# Editing a nanobody against an Asp23/Gls24 family envelope stress response protein

Target, from Micrococcales (possibly a single domain of the protein): MPSYRVTAAIGLLQPGVAAPDVLPQAVAVAESMTTVEAHDVAVVRGQARVTVRFQADDDQTARRVGWAVLARLDELADISGRSVTRRFGSRWYPVRAQT

Starting nanobody: QVQLQESGGGLVQAGGSLTLSCAVSGLTSSIKAMGWFRQAPGKEREFVAAIGLLAGSTYYTDSVKGRFTISRDNAKNTVFLQMNSLKPEDTAVYYCAALKDVLRSGADSPEGYDYWGQGTQVTVSS

Computed backbone of the complex, before any changes:
């Protein structure tokens, strides 16, 4: 089963949003659609980032999962740097949106 | 390391307008968001508005939605609060605040903000 991940930089949380709830809510969306392999919140170059790693059969399915996770994050916070990537060996490659 | 200076407060008649400014100096690249809070005598400091510097999302407390607008200039050195249709209940000291760590709390939590200005008085007479 191919491995994918969705990532976003996290900015200002919406009023009433508790920071510890952000990652669990994003993970819950992914878990409702597929198997979640890993998830993380980290500071990279001074920027908070959320990452959810998940399984999908193909790029089309992965884009649907990735956009659903990103839509949930957008409801919780000011986000940017949206990406969905696919694993090949030890590297991660962009999954391109259909133009 | 970051300094905030509010300006633009004053006395205004109900229904009037004011624009508050917050000049930001020092290590500004570490700032991820800016907010405005206010405190009336005998009350706790309350959230008014905030802007995320990552993507520019804006948030407002319900009592000011449609009347107040938070914005910033392109150089990101100054944040503004445009206050229209002012009411006597808007009378308060207004504080500008800056936030470095967005994972501490939501926009409306003053304890999440790292830097504060000294405040500017806004008085709305009937």
């Amino acid at each position: 089963m191919p491995s994918y991940r969705v990532t976003a930089a996290i900015g200002l949380l919406q009023p009433g949003v508790a920071a510890p709830d952000v990652l669990p809510q994003a993970v819950a969306v992914a878990e409702s659609m597929t198997t979640v392999e890993a998830h993380d919140v980290a500071v990279v170059r001074g920027q908070a980032r959320v990452t959810v790693r998940f399984q999908a059969d193909d790029d089309q399915t992965a884009r649907r999962v990735g956009w659903a996770v990103l839509a949930r994050l957008d409801e919780l916070a000011d986000i940017s740097g949206r990406s969905v990537t696919r694993r090949f060996g030890s590297r991660w490659y962009p999954v391109r949106a259909q133009t | 390391q970051v300094q905030l200076q509010e300006s633009g407060g004053g006395l205004v008649q109900a229904g009037g307008s004011l624009t508050l400014s917050c000049a930001v100096s020092g290590l500004t690249s570490s700032i991820k968001a800016m907010g405005w809070f206010r405190q009336a005598p005998g009350k706790e400091r309350e959230f008014v508005a905030a802007i995320g510097l990552l993507a520019g999302s804006t948030y407002y407390t319900d009592s000011v939605k449609g009347r107040f607008t938070i914005s910033r200039d392109n150089a990101k050195n100054t944040v503004f609060l445009q206050m229209n249709s002012l009411k006597p209940e808007d009378t308060a000291v207004y504080y500008c605040a800056a936030l470095k760590d967005v994972l501490r709390s939501g926009a409306d939590s003053p304890e999440g903000y790292d830097y504060w200005g000294q405040g500017t008085q806004v008085t709305v007479s009937s």

The site centred on a target strand and loop running from Ala9 to Gly16, flanked by target Asp78 to Ser80 and by Val41, Gln47 and Ala48. The binder's CDR2 lay along the Asp78 side, CDR3 reached Val41, and both met target Leu12 and Pro15. Numbering is sequential along each chain, not by an antibody scheme. All structures and outcomes here were computed, and none was measured experimentally.

## CDR2, CDR1 and the strands around target Gly11

The edit L54K was predicted to bind far worse than the start, which remained the running best. Binder Leu54 had rested against target Ala9, Ile10, Gly11, Gln47, Ile79 and Ser80, whereas the lysine variant could not be placed reliably. This partly nonpolar surface probably accommodated a charge poorly.

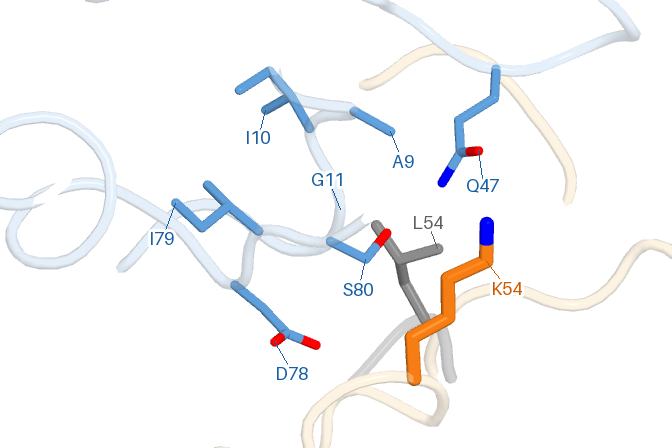
L54K beside target Ala9 to Gly11 and Asp78 to Ser80, with the old side chain gray, the new one orange and target residues blue. Dashes in these pictures mark polar contacts in a single prediction; some don't hold up in repeat predictions, and the text doesn't count them.

The edit L54Y was expected to enhance affinity greatly and gave the new running best. Binder Tyr54 kept most of leucine's contacts, exchanging target Gln47 for Asp78. The backbones of binder Leu53 and Tyr54 gained hydrogen bonds to that aspartate, and binder Lys32 bonded to the backbone of target Gly46. A flat ring plausibly suited the shallow surface left by small target residues such as Ala9 and Gly11.

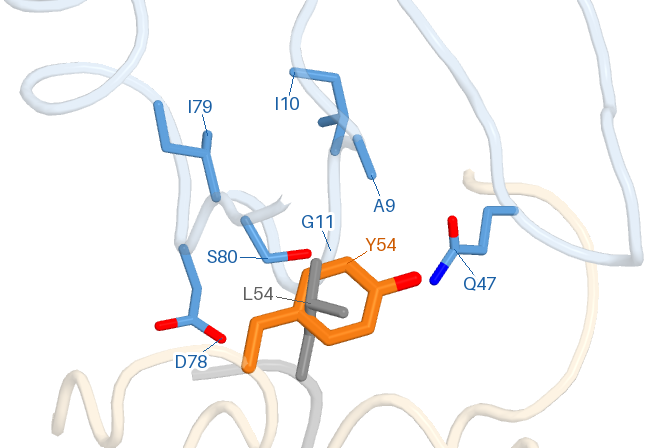
L54Y beside target Ala9 to Gly11, Gln47 and Asp78 to Ser80.

For K32Y with S57K, the predicted effect was positive, and both were carried forward. Binder Tyr32 gave up the bond to target Gly46 and lay against Gly11 and Leu12. Binder Ser57 had engaged only target Asp78; Lys57 added a salt bridge to target Asp74 and hydrogen bonds to the backbone of Asp74 and Ala77. A long cationic side chain seemed suited to this acidic edge, though neither edit was tested alone.

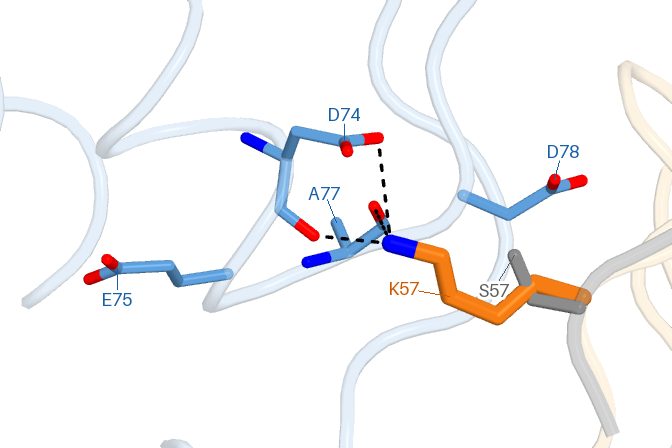
S57K near target Asp74, Glu75, Ala77 and Asp78.

## The binder loops around target Leu12

The A107R variant was predicted to bind far worse than the running best and was dropped. Binder Ala107 had nestled against target Leu12 and Pro15 while pairing its backbone with Leu13. With arginine, no dependable complex emerged, suggesting that this close approach left little room.

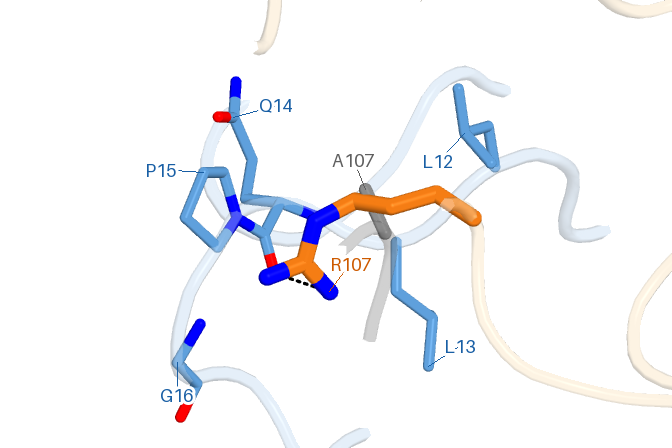
A107R against the target loop from Leu12 to Gly16.

Together, S30E, Y54L and L99F were expected to reduce affinity sharply and were not kept. Binder Glu30 lost serine's faint contact with target Gly46, while binder Phe99 settled on target Leu12 and binder Tyr32 moved off it. Back as leucine, binder position 54 no longer lay against target Asp78 to Ser80, although its backbone bond survived. That loss agreed with the earlier preference for tyrosine.

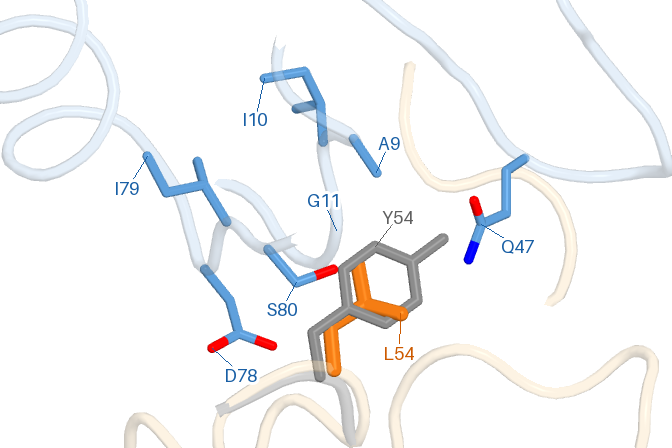
Y54L near target Ala9 to Gly11 and Asp78 to Ser80.

A variant with L99R, L103F and S105D was predicted to bind better and became the running best. Binder Leu103 had contacted target Ile10 and Ala48; phenylalanine also reached Ala19, Val22 and Val41, apparently filling a hydrophobic pocket. Binder Asp105 accepted a hydrogen bond from the backbone of target Ala19, at a helix start, where carboxylates are often favored. Binder Arg99 pressed against target Leu12, which leucine had only grazed. The credit belonged to the set.

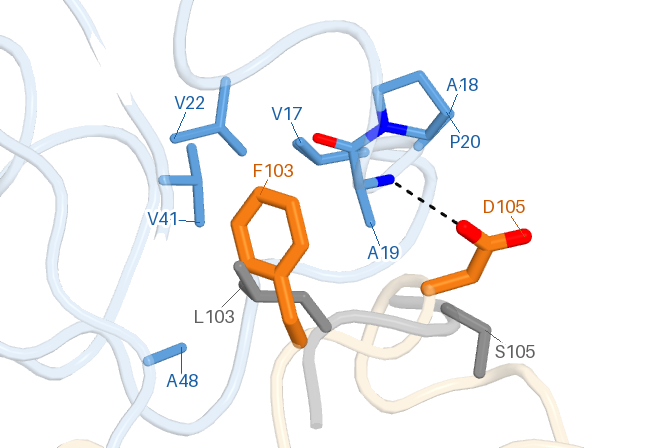
L103F and S105D near target Ala19, Val22, Val41 and Ala48.

Y59N had a strongly negative predicted effect, leaving the running best unchanged. Binder Tyr59 had stretched along target Leu12, Leu13, Gln14 and Pro15, and the asparagine variant found no convincing position. A short polar side chain probably could not replace the ring's broad contact.

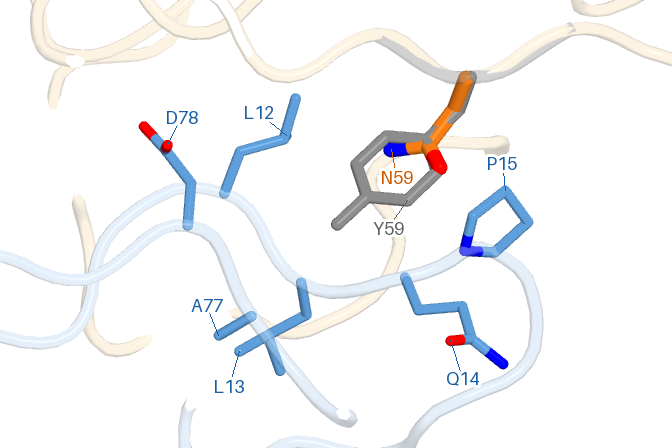
Y59N, overlaid on the earlier design's pose, beside target Leu12 to Pro15.

The combination of Y32N, R99Y and F103Y was predicted to bind much worse and was set aside. Binder Asn32 lost the contact with target Gly11, while binder Tyr99 still met target Leu12. Binder Tyr103 stayed in the pocket but missed target Val41, and binder Asp105 lost its bond to target Ala19. A hydroxyl among nonpolar residues may have contributed.

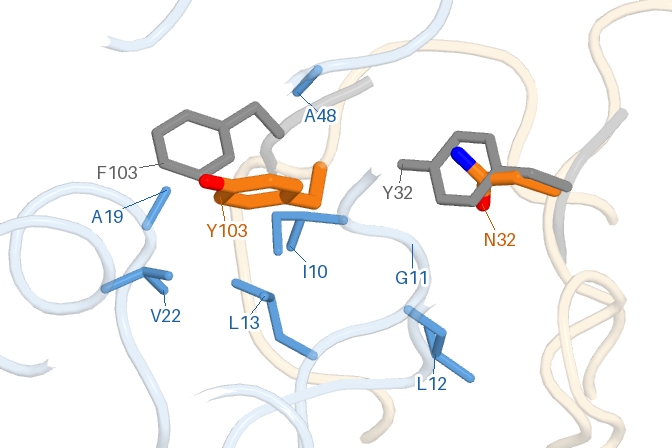
F103Y and Y32N with target Ile10 to Leu13, Ala19, Val22 and Ala48.

With G52Y, R99I and A107L, affinity was expected to fall steeply, so the running best stood. All three binder positions had bordered target Leu12, and the variant had no trustworthy placement. Crowding where binder Gly52 and Ala107 had been was a plausible cause.

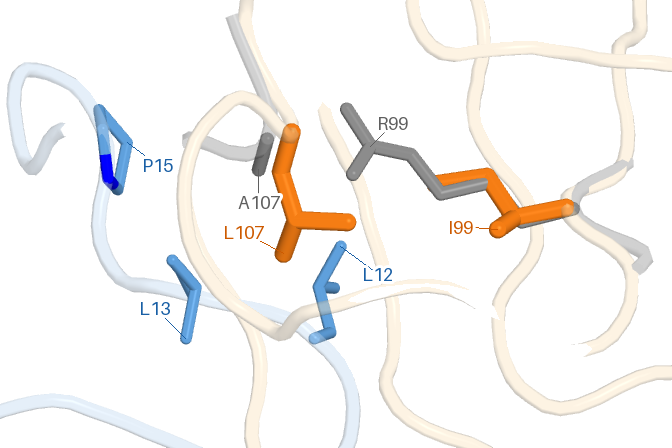
A107L and R99I, overlaid on the earlier design's pose, near target Leu12, Leu13 and Pro15.

Y59E was predicted to bind far worse and was discarded. As with asparagine, no reliable complex remained once the ring along target Leu12 to Pro15 was gone. Repulsion from target Asp78 was possible, but the neutral replacement had fared badly too, pointing to loss of the ring as the shared cause.

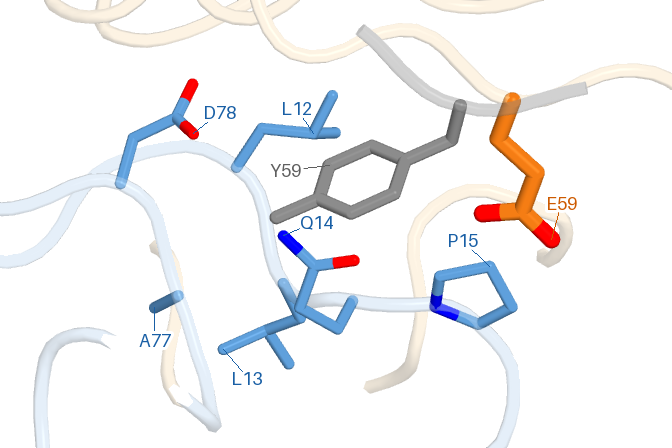
Y59E near target Leu12 to Pro15, Ala77 and Asp78.

## The target's strand face and adjoining loop

Pairing Y54T with D105I was expected to reduce affinity greatly, and neither was retained. Binder Thr54 only skimmed target Gln47, Asp78 and Ser80, giving up tyrosine's contact with Ala9 to Gly11. Binder Ile105 had no side-chain acceptor for the backbone of target Ala19. Both CDR2 and CDR3 thus lost contacts.

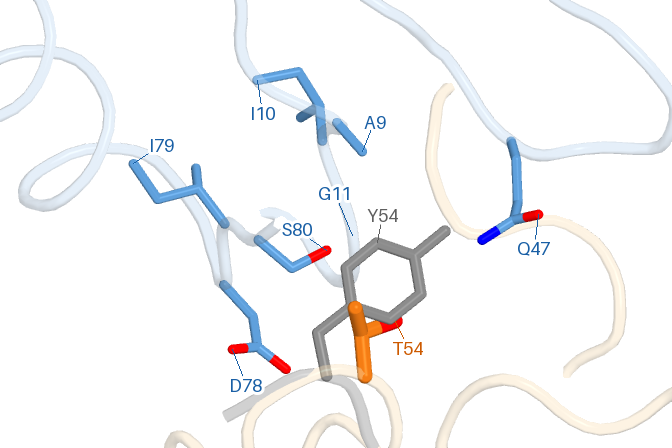
Y54T near target Ala9 to Gly11, Gln47 and Asp78 to Ser80.

For A33V, Y54L and D108Y, the predicted effect was strongly negative, and the running best held. Binder Ala33 had touched target Leu12, and binder Asp108 had met target Pro15 and bonded to the backbone of Gly16. The variant could not be positioned with confidence, so any cost beyond the probable one of losing binder Tyr54 stayed unclear.

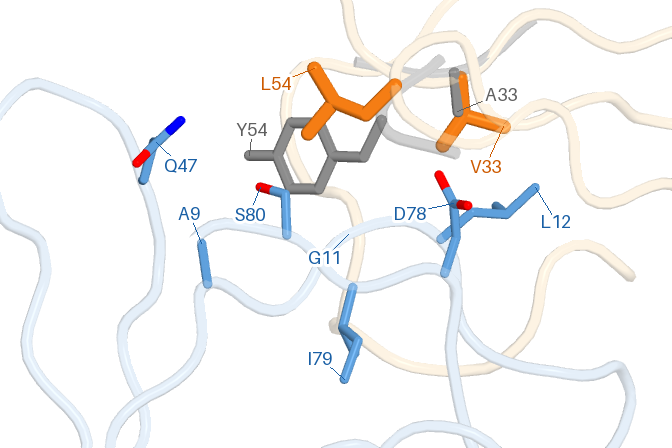
Y54L and A33V, overlaid on the earlier design's pose, near target Gly11, Leu12 and Asp78.

The variant carrying Y54R and F103Y was predicted to bind worse and was not adopted. Binder Arg54 lost most of the ring's contacts but still met target Ser80 and gained a hydrogen bond to the backbone of Ile10. Binder Tyr103 kept the pocket contacts and bonded to the backbone of target Ala19. These polar bonds may have partly offset the lost coverage.

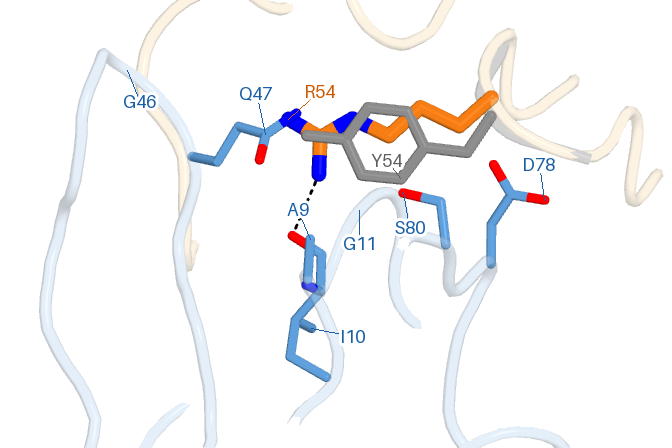
Y54R near target Ala9 to Gly11, Asp78 and Ser80.

A50M with G106W was expected to reduce affinity markedly and was dropped. Binder Met50, like alanine, scarcely reached target Leu12. Binder Trp106 lay against target Leu12 and Pro15 but lacked glycine's backbone bond to Val17, while binder Phe47 and Arg99 lost their contacts with this loop. The bulky ring seemed to displace existing interactions.

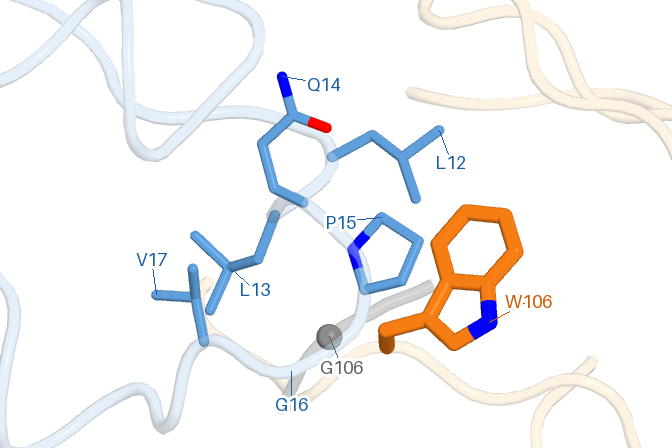
G106W along the target loop from Leu12 to Val17.

G52E and Y54W together were predicted to bind far worse, and the running best stayed. Binder Gly52 had sat close to target Leu12 and Asp78, with binder Tyr54 spanning the strands. No credible arrangement emerged, so repulsion from the glutamate could not be distinguished from a poor tryptophan fit.

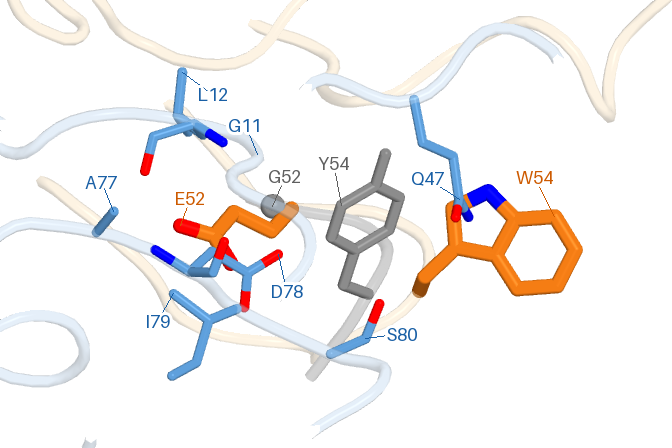
Y54W and G52E, overlaid on the earlier design's pose, near target Gly11, Leu12 and Asp78.

## CDR1 and its neighbors at target Gly11

The predicted effect of Y32F with Y54N was strongly negative, and both were left behind. The ring at binder position 32 shifted from target Gly11 to Gly46 and Gln47. Binder Asn54 formed hydrogen bonds to target Gln47 and Ser80 but no longer covered Ala9 to Gly11. The new bonds apparently could not make up for the lost aromatic contact.

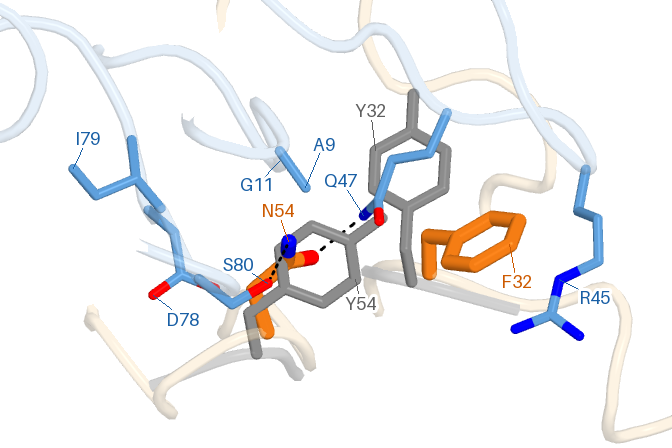
Y54N and Y32F near target Ala9, Gly11, Gln47 and Ser80.

Combining Y32G and D105S was expected to reduce affinity substantially, so neither was kept. Binder Gly32 made no lasting target contact, and binder Ser105 merely brushed target Leu13 and Val17 instead of bonding to Ala19. Binder Leu53, Tyr54 and Lys57 also lost contacts, suggesting that the disturbance spread to CDR2.

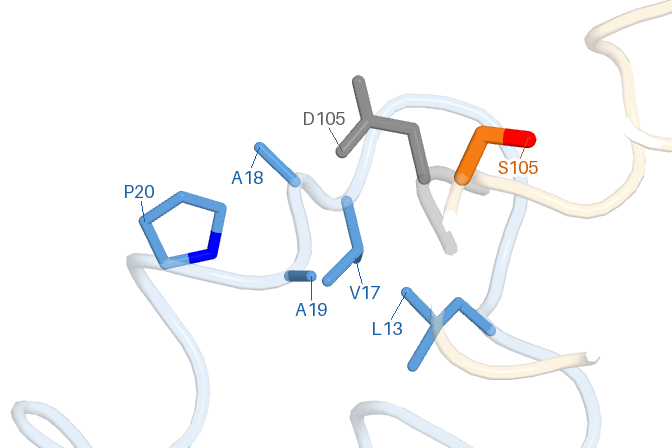
D105S near target Leu13 and Val17 to Pro20.

## The whole interface

The overall best design carried K32Y, L54Y, S57K, L99R, L103F and S105D. It was predicted to bind far better than the start, with a confidently modelled interface.

Final sequence: QVQLQESGGGLVQAGGSLTLSCAVSGLTSSIYAMGWFRQAPGKEREFVAAIGLYAGKTYYTDSVKGRFTISRDNAKNTVFLQMNSLKPEDTAVYYCAARKDVFRDGADSPEGYDYWGQGTQVTVSS

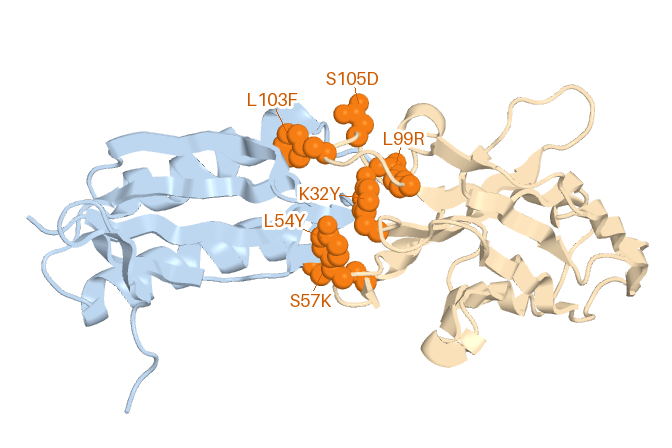
The final complex, with the target pale blue, the binder pale orange and side chains that differ from the start as orange spheres.

The predictions most clearly favored tyrosines at binder positions 54 and 59, the first spanning the target strands at Gly11 and Ile79, the second lining target Leu12 to Pro15. They also favored small residues where the backbones paired: binder Ala107 and, less certainly, Gly106.

On the evidence of combined edits, they favored binder Phe103 in the hydrophobic pocket, Asp105 at the helix start, Lys57 at the acidic edge, Tyr32 over target Gly11 and binder Arg99 against target Leu12. They argued against short or charged replacements for binder Tyr54 and Tyr59, against bulk at position 107 and probably at 52 and 106, and against trading broad ring contacts for extra hydrogen bonds.